Researcher: An aspartate stands out at this site, an acidic side chain in a loop beside helices. The target is a DUF6538 domain-containing protein from Sphingomonas, possibly just one domain of it.

Its sequence is: MATPFKDPRTGIFYFRRVVPAALRPFFDGASSEYKRTLKTRDPDEARQRYHPHAVIYEQKLAAARRAFQLATPLGTCDGRRFSRRTIG

The starting nanobody, numbered sequentially rather than by an antibody scheme, is: QVQLQESGGGLVQAGSSLRLACAATGSIFSILNIGWYRQAPGKQRGMVAIINSDGSTHYADSVKGRFTISRDNAKNTVYLQMNSLKPEDTATYYCHAFPSVSFARRYGGLNYWGQGTQVTVSS

Modelled complex:
Amino acid sequence: MATPFKDPRTGIFYFRRVVPAALRPFFDGASSEYKRTLKTRDPDEARQRYHPHAVIYEQKLAAARRAFQLATPLGTCDGRRFSRRTIG
Amino acid sequence: QVQLQESGGGLVQAGSSLRLACAATGSIFSILNIGWYRQAPGKQRGMVAIINSDGSTHYADSVKGRFTISRDNAKNTVYLQMNSLKPEDTATYYCHAFPSVSFARRYGGLNYWGQGTQVTVSS
Repeated sequence: MATPFKDPRTGIFYFRRVVPAALRPFFDGASSEYKRTLKTRDPDEARQRYHPHAVIYEQKLAAARRAFQLATPLGTCDGRRFSRRTIG
Repeated sequence: QVQLQESGGGLVQAGSSLRLACAATGSIFSILNIGWYRQAPGKQRGMVAIINSDGSTHYADSVKGRFTISRDNAKNTVYLQMNSLKPEDTATYYCHAFPSVSFARRYGGLNYWGQGTQVTVSS
């Protein structure tokens, strides 16, 4: 079970994920991380606030994955290659 | 829907600069991530640069420091400034747009390509 990340300097809890390198150009923001404050120093409150952030992150990750697939045609999975078409 | 039109390609000598433009039609420009891809003969199409709807940018390693992507939301246009061009930059450059992941529930799966503009860099 994933747990909130605690900043050791401030004690504030965060939802934090490393975005896969191939998907970073398709994920909003400039960072290699998706990081959002849970706005609390209370571990119980942090656990309660964590799940909604996880749901949102997974939805964004799925959208980034789809955008990556549509931008880089991967016609190597079957016996036919479709990525050789240039326009259209 | 969205239509994309590239312009600004041409034939230039190595070391020269070019500026590509990608003009977008449609009402959803503000939620689009827009990028440039290029394909040379015999090569696979590859990412060059992407500018997200929030203005953040991503570049291929081969163009970092030489190319700059920018957007002008008032003109619904994304630009690619290409400096210090090399023969290896020779390719057809395509504009590509897809919705921000923040709008994926409503607009997910939408994907738009321009017709391409040729850039040729002679040595």

Modeller: Every structure and outcome here is an in silico prediction, with nothing measured. Each design is compared with the best design so far, initially the starting nanobody, which has no dependable placement on the target.

Researcher: What happens with S56D in the binder's CDR2 and A104L in CDR3?

Modeller: The pair is computed to be unfavorable. It adds a negative charge and a larger hydrophobic side chain, but the binder's position is uncertain before and after, so no contact explains the result.

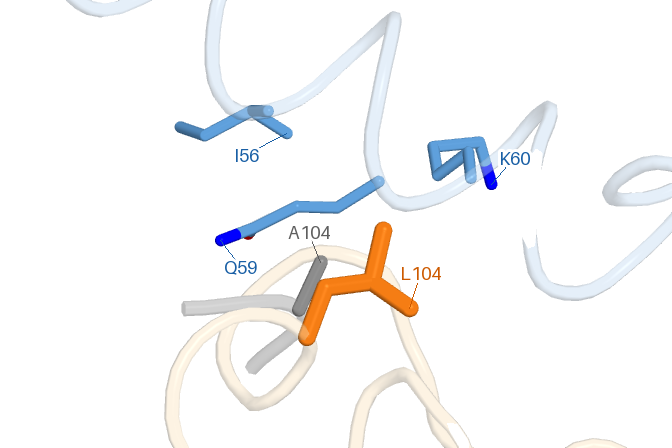
Binder edit A104L near target I56, Q59 and K60, with the old side chain gray, the new one orange and target residues blue. Throughout, dashed lines are the polar contacts of just the one model drawn; the text follows the consensus of the predictions, so the two can differ.

Researcher: And I50L in CDR2 with F98W in CDR3?

Modeller: That combination is computed to be unfavorable too. Leucine moves isoleucine's branch point, and tryptophan enlarges the aromatic ring system. Both keep their hydrophobic character, and no reliable pose emerges.

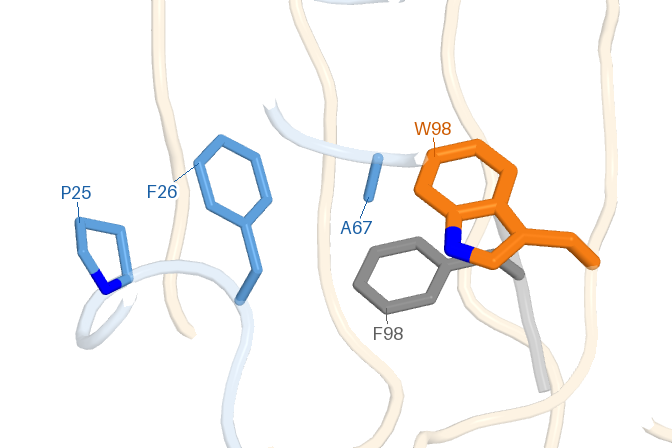
Binder edit F98W with target P25, F26 and A67.

Researcher: What about V101Y and A104S, both in CDR3?

Modeller: Together they are computed to be unfavorable. Each adds a hydroxyl, and tyrosine brings considerable bulk, but the placement remains too uncertain to assign either a partner.

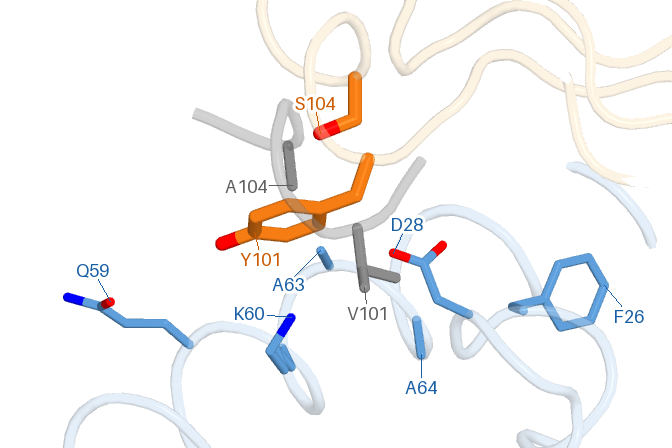
Binder edits V101Y and A104S with target F26, D28, Q59, K60, A63 and A64.

Researcher: How do I50V and D54N fare in CDR2?

Modeller: This design is computed to be unfavorable. Valine trims a carbon and asparagine removes a negative charge, modest changes that leave the binding mode unresolved.

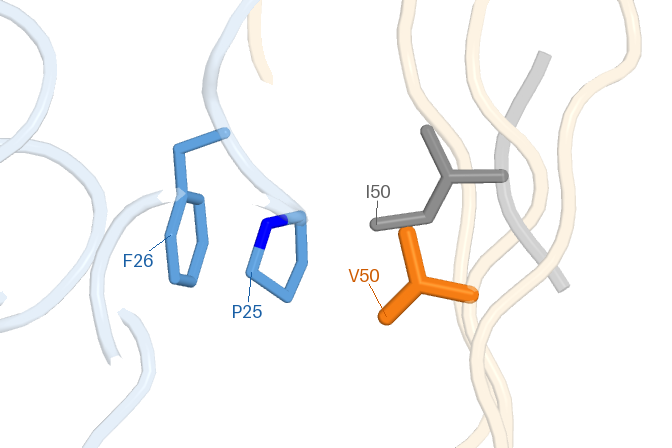
Binder edit I50V beside target P25 and F26.

Researcher: What does F98L do alone?

Modeller: Exchanging that CDR3 ring for leucine is computed to be unfavorable. A smaller aliphatic side chain does not substitute well here, though without a trustworthy pose the reason is unknown.

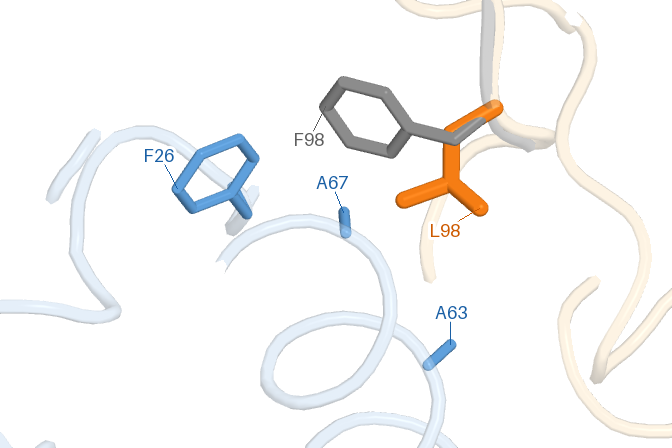
Binder edit F98L with target F26, A63 and A67.

Researcher: And S100L, in the same loop?

Modeller: It is computed to be unfavorable. Leucine gives up serine's hydrogen-bonding hydroxyl for hydrophobic bulk, and the binder still finds no settled position.

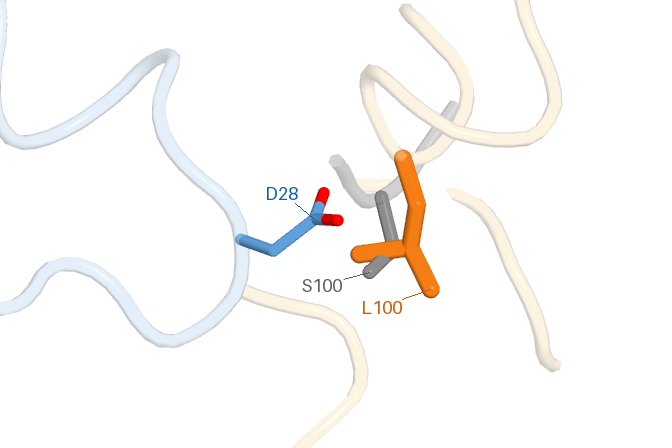
Binder edit S100L near target D28.

Researcher: What comes of S102D with N111S, also in CDR3?

Modeller: These edits are computed to be unfavorable as a pair. One introduces an acid and the other shortens a polar side chain. With the interface undefined, their effects cannot be separated.

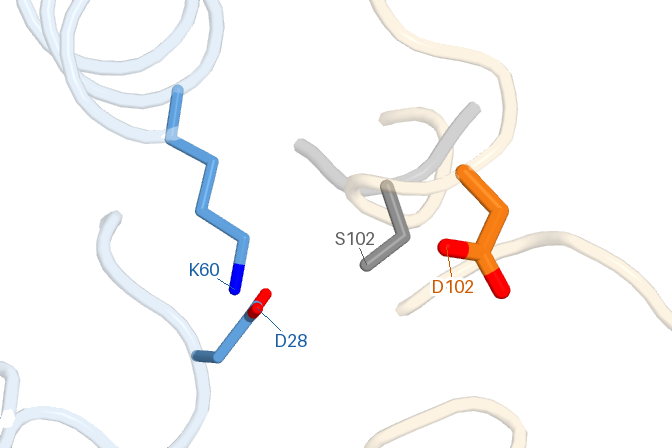
Binder edit S102D with target D28 and K60.

Researcher: How about H96V and S100K in CDR3?

Modeller: The result is computed to be unfavorable. A polar ring becomes a small hydrophobic group and a serine becomes a long cation, with no credible pose to interpret. The starting nanobody remains the best design so far.

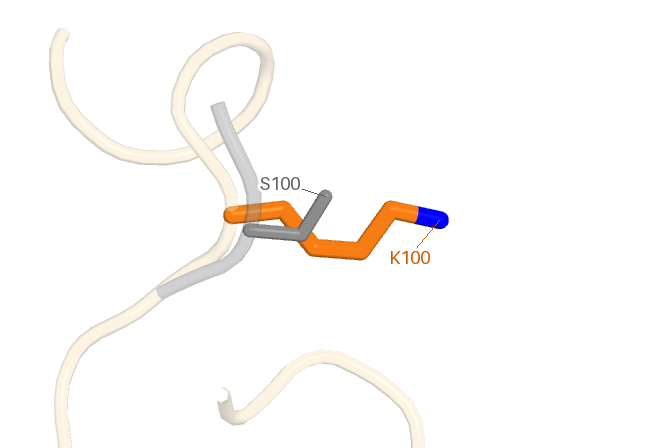
Binder edit S100K, with no target residue close enough to be drawn.

Researcher: What does N52Q do in CDR2?

Modeller: This edit is computed to be favorable, and it is carried forward. Where N52 had no assignable partners, the binder now takes a defined pose, with Q52 hydrogen bonding to the backbone of target R24, P25, F27 and G29 and resting against target D28. Glutamine offers the same amide as asparagine on a side chain one carbon longer. That reach plausibly lets it meet the backbone where the target's helix turns into a loop.

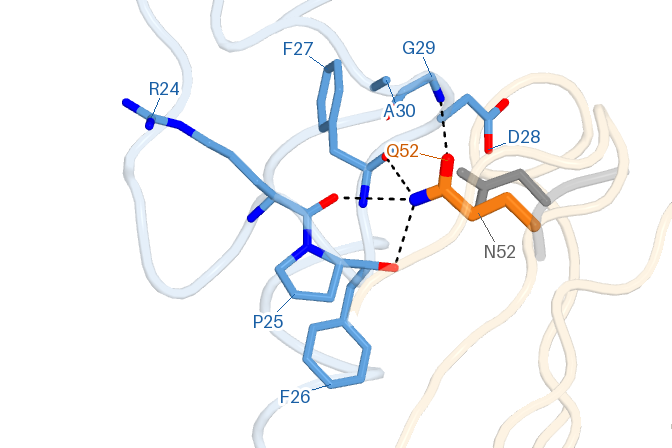
Binder edit N52Q with target R24, P25, F26, F27, D28, G29 and A30.

Researcher: Building on that, what about H58T in CDR2 and N111E in CDR3?

Modeller: They are computed to be strongly unfavorable. Binder H58 lay against target R24 and P25, and binder N111 against target L70, but the pose now dissolves. Threonine may cover too little surface, or glutamate may sit poorly beside leucine.

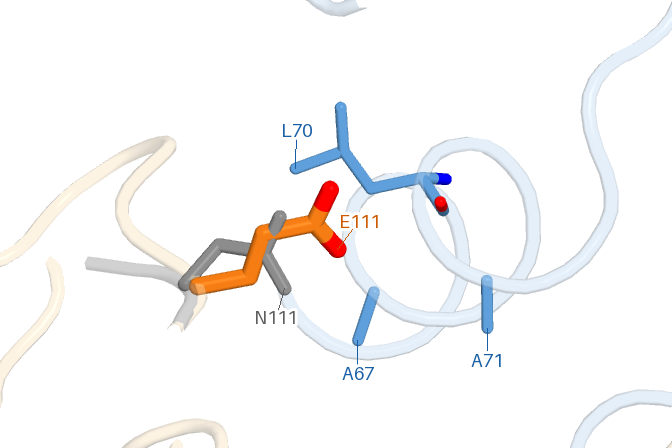
Binder edit N111E with target A67, L70 and A71.

Researcher: And S100R with S102E?

Modeller: That CDR3 pair is computed to be unfavorable by a large margin. Both serines hydrogen bonded to target D28, S102 through a backbone bond as well, and the new design has no reliable placement. Arginine might seem a natural partner for aspartate, but these long side chains may not fit where short hydroxyls did.

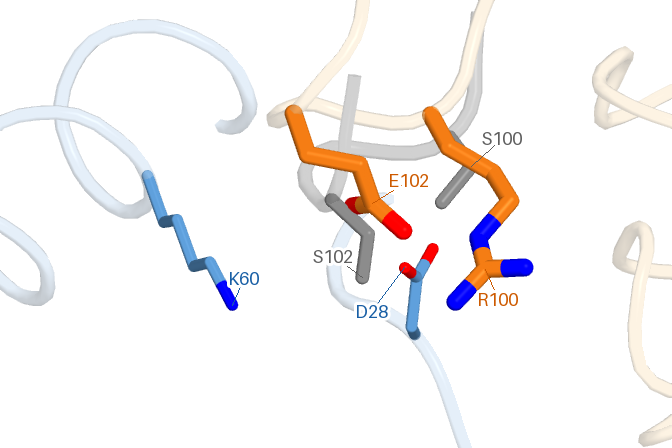
Binder edits S100R and S102E with target D28 and K60.

Researcher: How do I50V and S100L behave now that Q52 is present?

Modeller: Combined, they are computed to be markedly unfavorable, and the binder's position becomes uncertain. Its I50 nestled against target P25 and F26, while S100 bonded to target D28. Valine offers less packing surface and leucine cannot make that hydrogen bond, so either could be responsible.

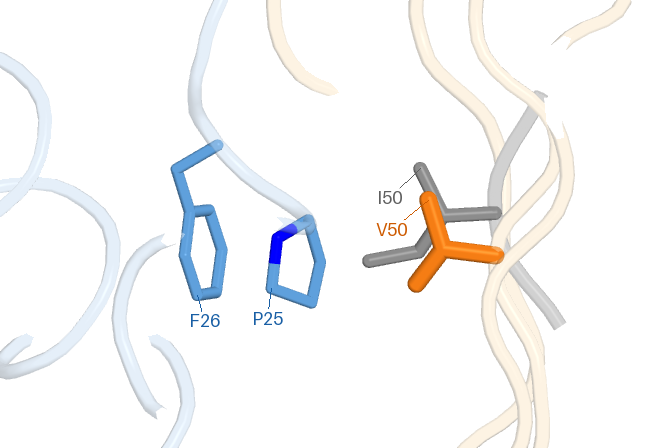
Binder edit I50V alongside target P25 and F26.

Researcher: What about H58I with S100Y?

Modeller: This design is computed to be very unfavorable. Binder H58's contact with target R24 and P25 and S100's bond to target D28 disappear along with the pose. Tyrosine retains a hydroxyl but holds it much farther out, and isoleucine lacks histidine's flat face. Neither edit is isolated.

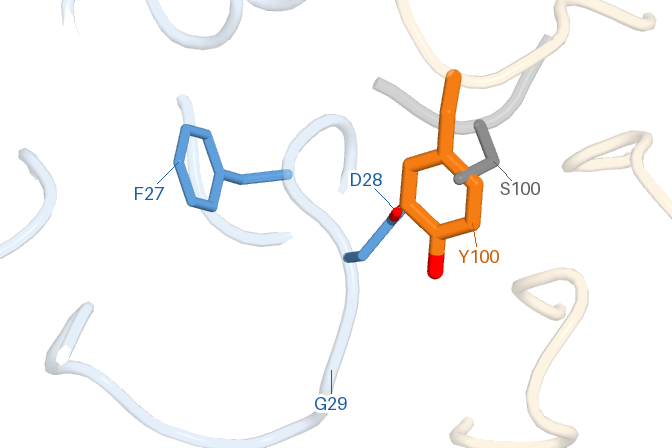
Binder edit S100Y with target F27, D28 and G29.

Researcher: And Q52S together with S102D?

Modeller: The two are computed to be unfavorable. Binder Q52 bonded to the target backbone and S102 to target D28, whereas the new design cannot be placed with confidence. Serine is probably too short to replace glutamine, although the added aspartate could also contribute.

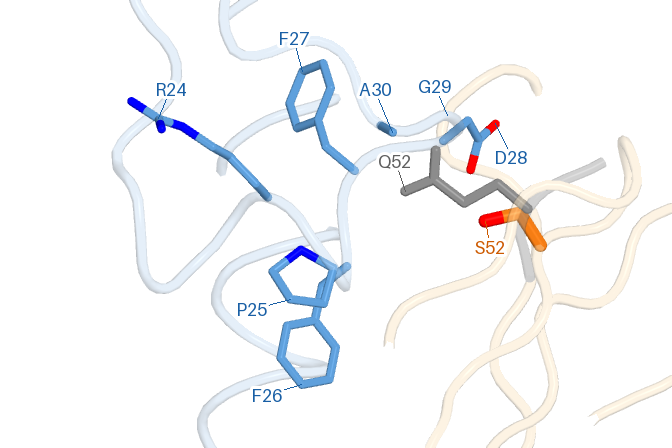
Binder edit Q52S with target R24, P25, F26, F27, D28, G29 and A30.

Researcher: What if S102D is paired with H58F?

Modeller: That pairing is computed to be favorable and becomes the best design so far. Binder F58 lies against target R24 and P25 as histidine did, and its nonpolar face may suit proline better. Binder D102 trades serine's bonds to target D28 for a salt bridge with target K60, while sitting near D28's like charge.

Elsewhere, binder N33 in CDR1 gains a hydrogen bond and packing with target D28. Binder Q52 loses its bonds to target F27 and G29, and binder S56 no longer touches G29. Neither edit can take sole credit, especially as S102D also appears in unfavorable pairs.

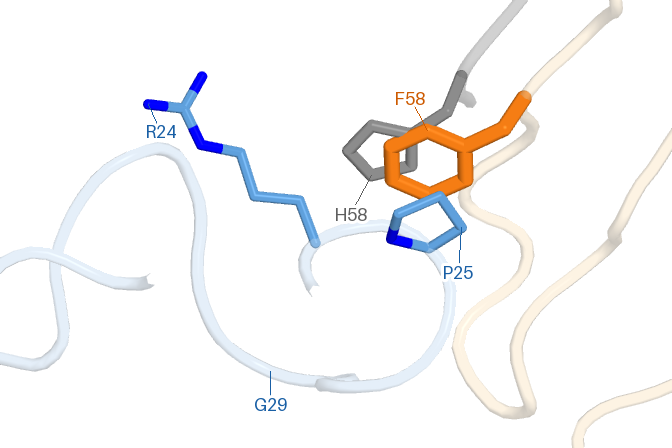
Binder edit H58F with target R24, P25 and G29.

Researcher: How do S53R in CDR2 and R106E in CDR3 fare?

Modeller: They are computed to be favorable, and both are kept. Binder position 53 only grazes target D28 before and after, and position 106 has no persistent target contact in either form. Framework Q44 replaces R45 against target P73. Longer-range electrostatics might matter, but the contacts do not explain the gain.

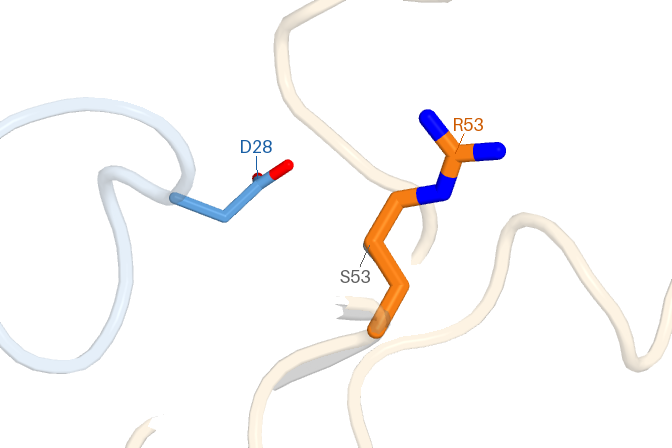
Binder edit S53R near target D28.

Researcher: What about F58Q?

Modeller: Glutamine there is computed to be unfavorable, so F58 stays. Binder Q58 still touches target P25 but loses phenylalanine's contact with target R24. A flexible amide presumably covers this patch less well than a flat ring.

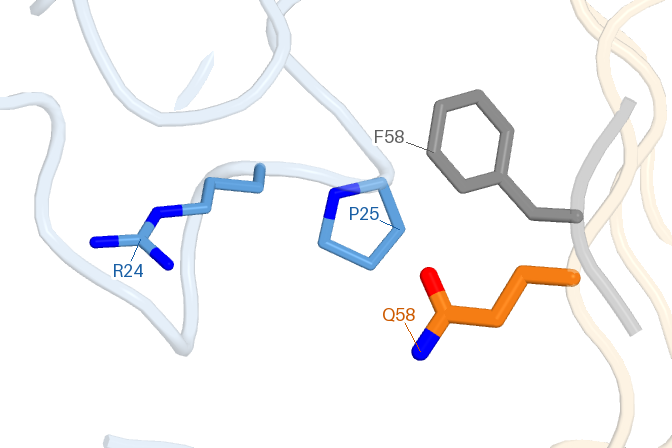
Binder edit F58Q with target R24 and P25.

Researcher: Which design comes out best overall?

Modeller: The one carrying N52Q, S53R, H58F, S102D and R106E. It is computed to be far more favorable than the start, though its predicted interface is only moderately confident.

Its sequence is: QVQLQESGGGLVQAGSSLRLACAATGSIFSILNIGWYRQAPGKQRGMVAIIQRDGSTFYADSVKGRFTISRDNAKNTVYLQMNSLKPEDTATYYCHAFPSVDFAREYGGLNYWGQGTQVTVSS

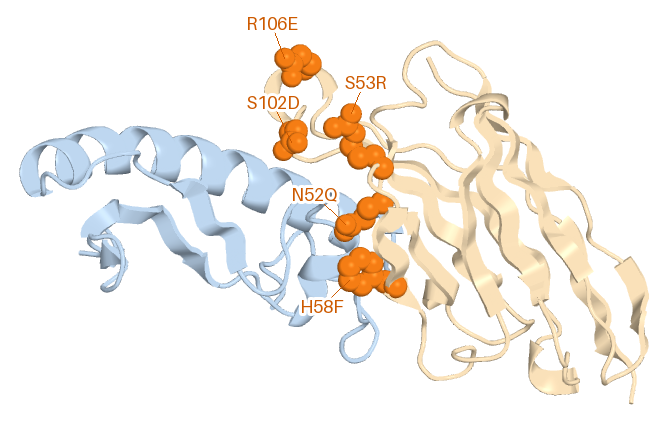
The whole final complex, with the target pale blue, the binder pale orange and side chains that differ from the start as orange spheres.

Researcher: So what does this target want from a binder?

Modeller: The predictions favor glutamine at binder position 52, reaching the backbone of target R24 and P25, and a flat ring at 58 lying against those same residues. They favor compact polar partners for target D28, here binder N33 and S100. Binder D102 pairs with target K60, though its separate benefit is unproven, as are those of R53 and E106.

Nonpolar packing supplies much of the remaining modelled interface. Binder I50 and F98 meet target F26, with F98 also on A67, and binder V101 touches target F27, D28, K60 and A64 while making a backbone hydrogen bond to D28. Binder Y37, H96 and W113 gather around target A71, with binder N111 against target L70 and binder Q44 against target P73.

The predictions argue against shortening Q52, losing the ring at 58 or 98, and putting a bulky side chain at 100. Much of that evidence comes from paired edits or uncertain poses, so the clearest computed preferences are glutamine over asparagine at 52 and phenylalanine over glutamine at 58.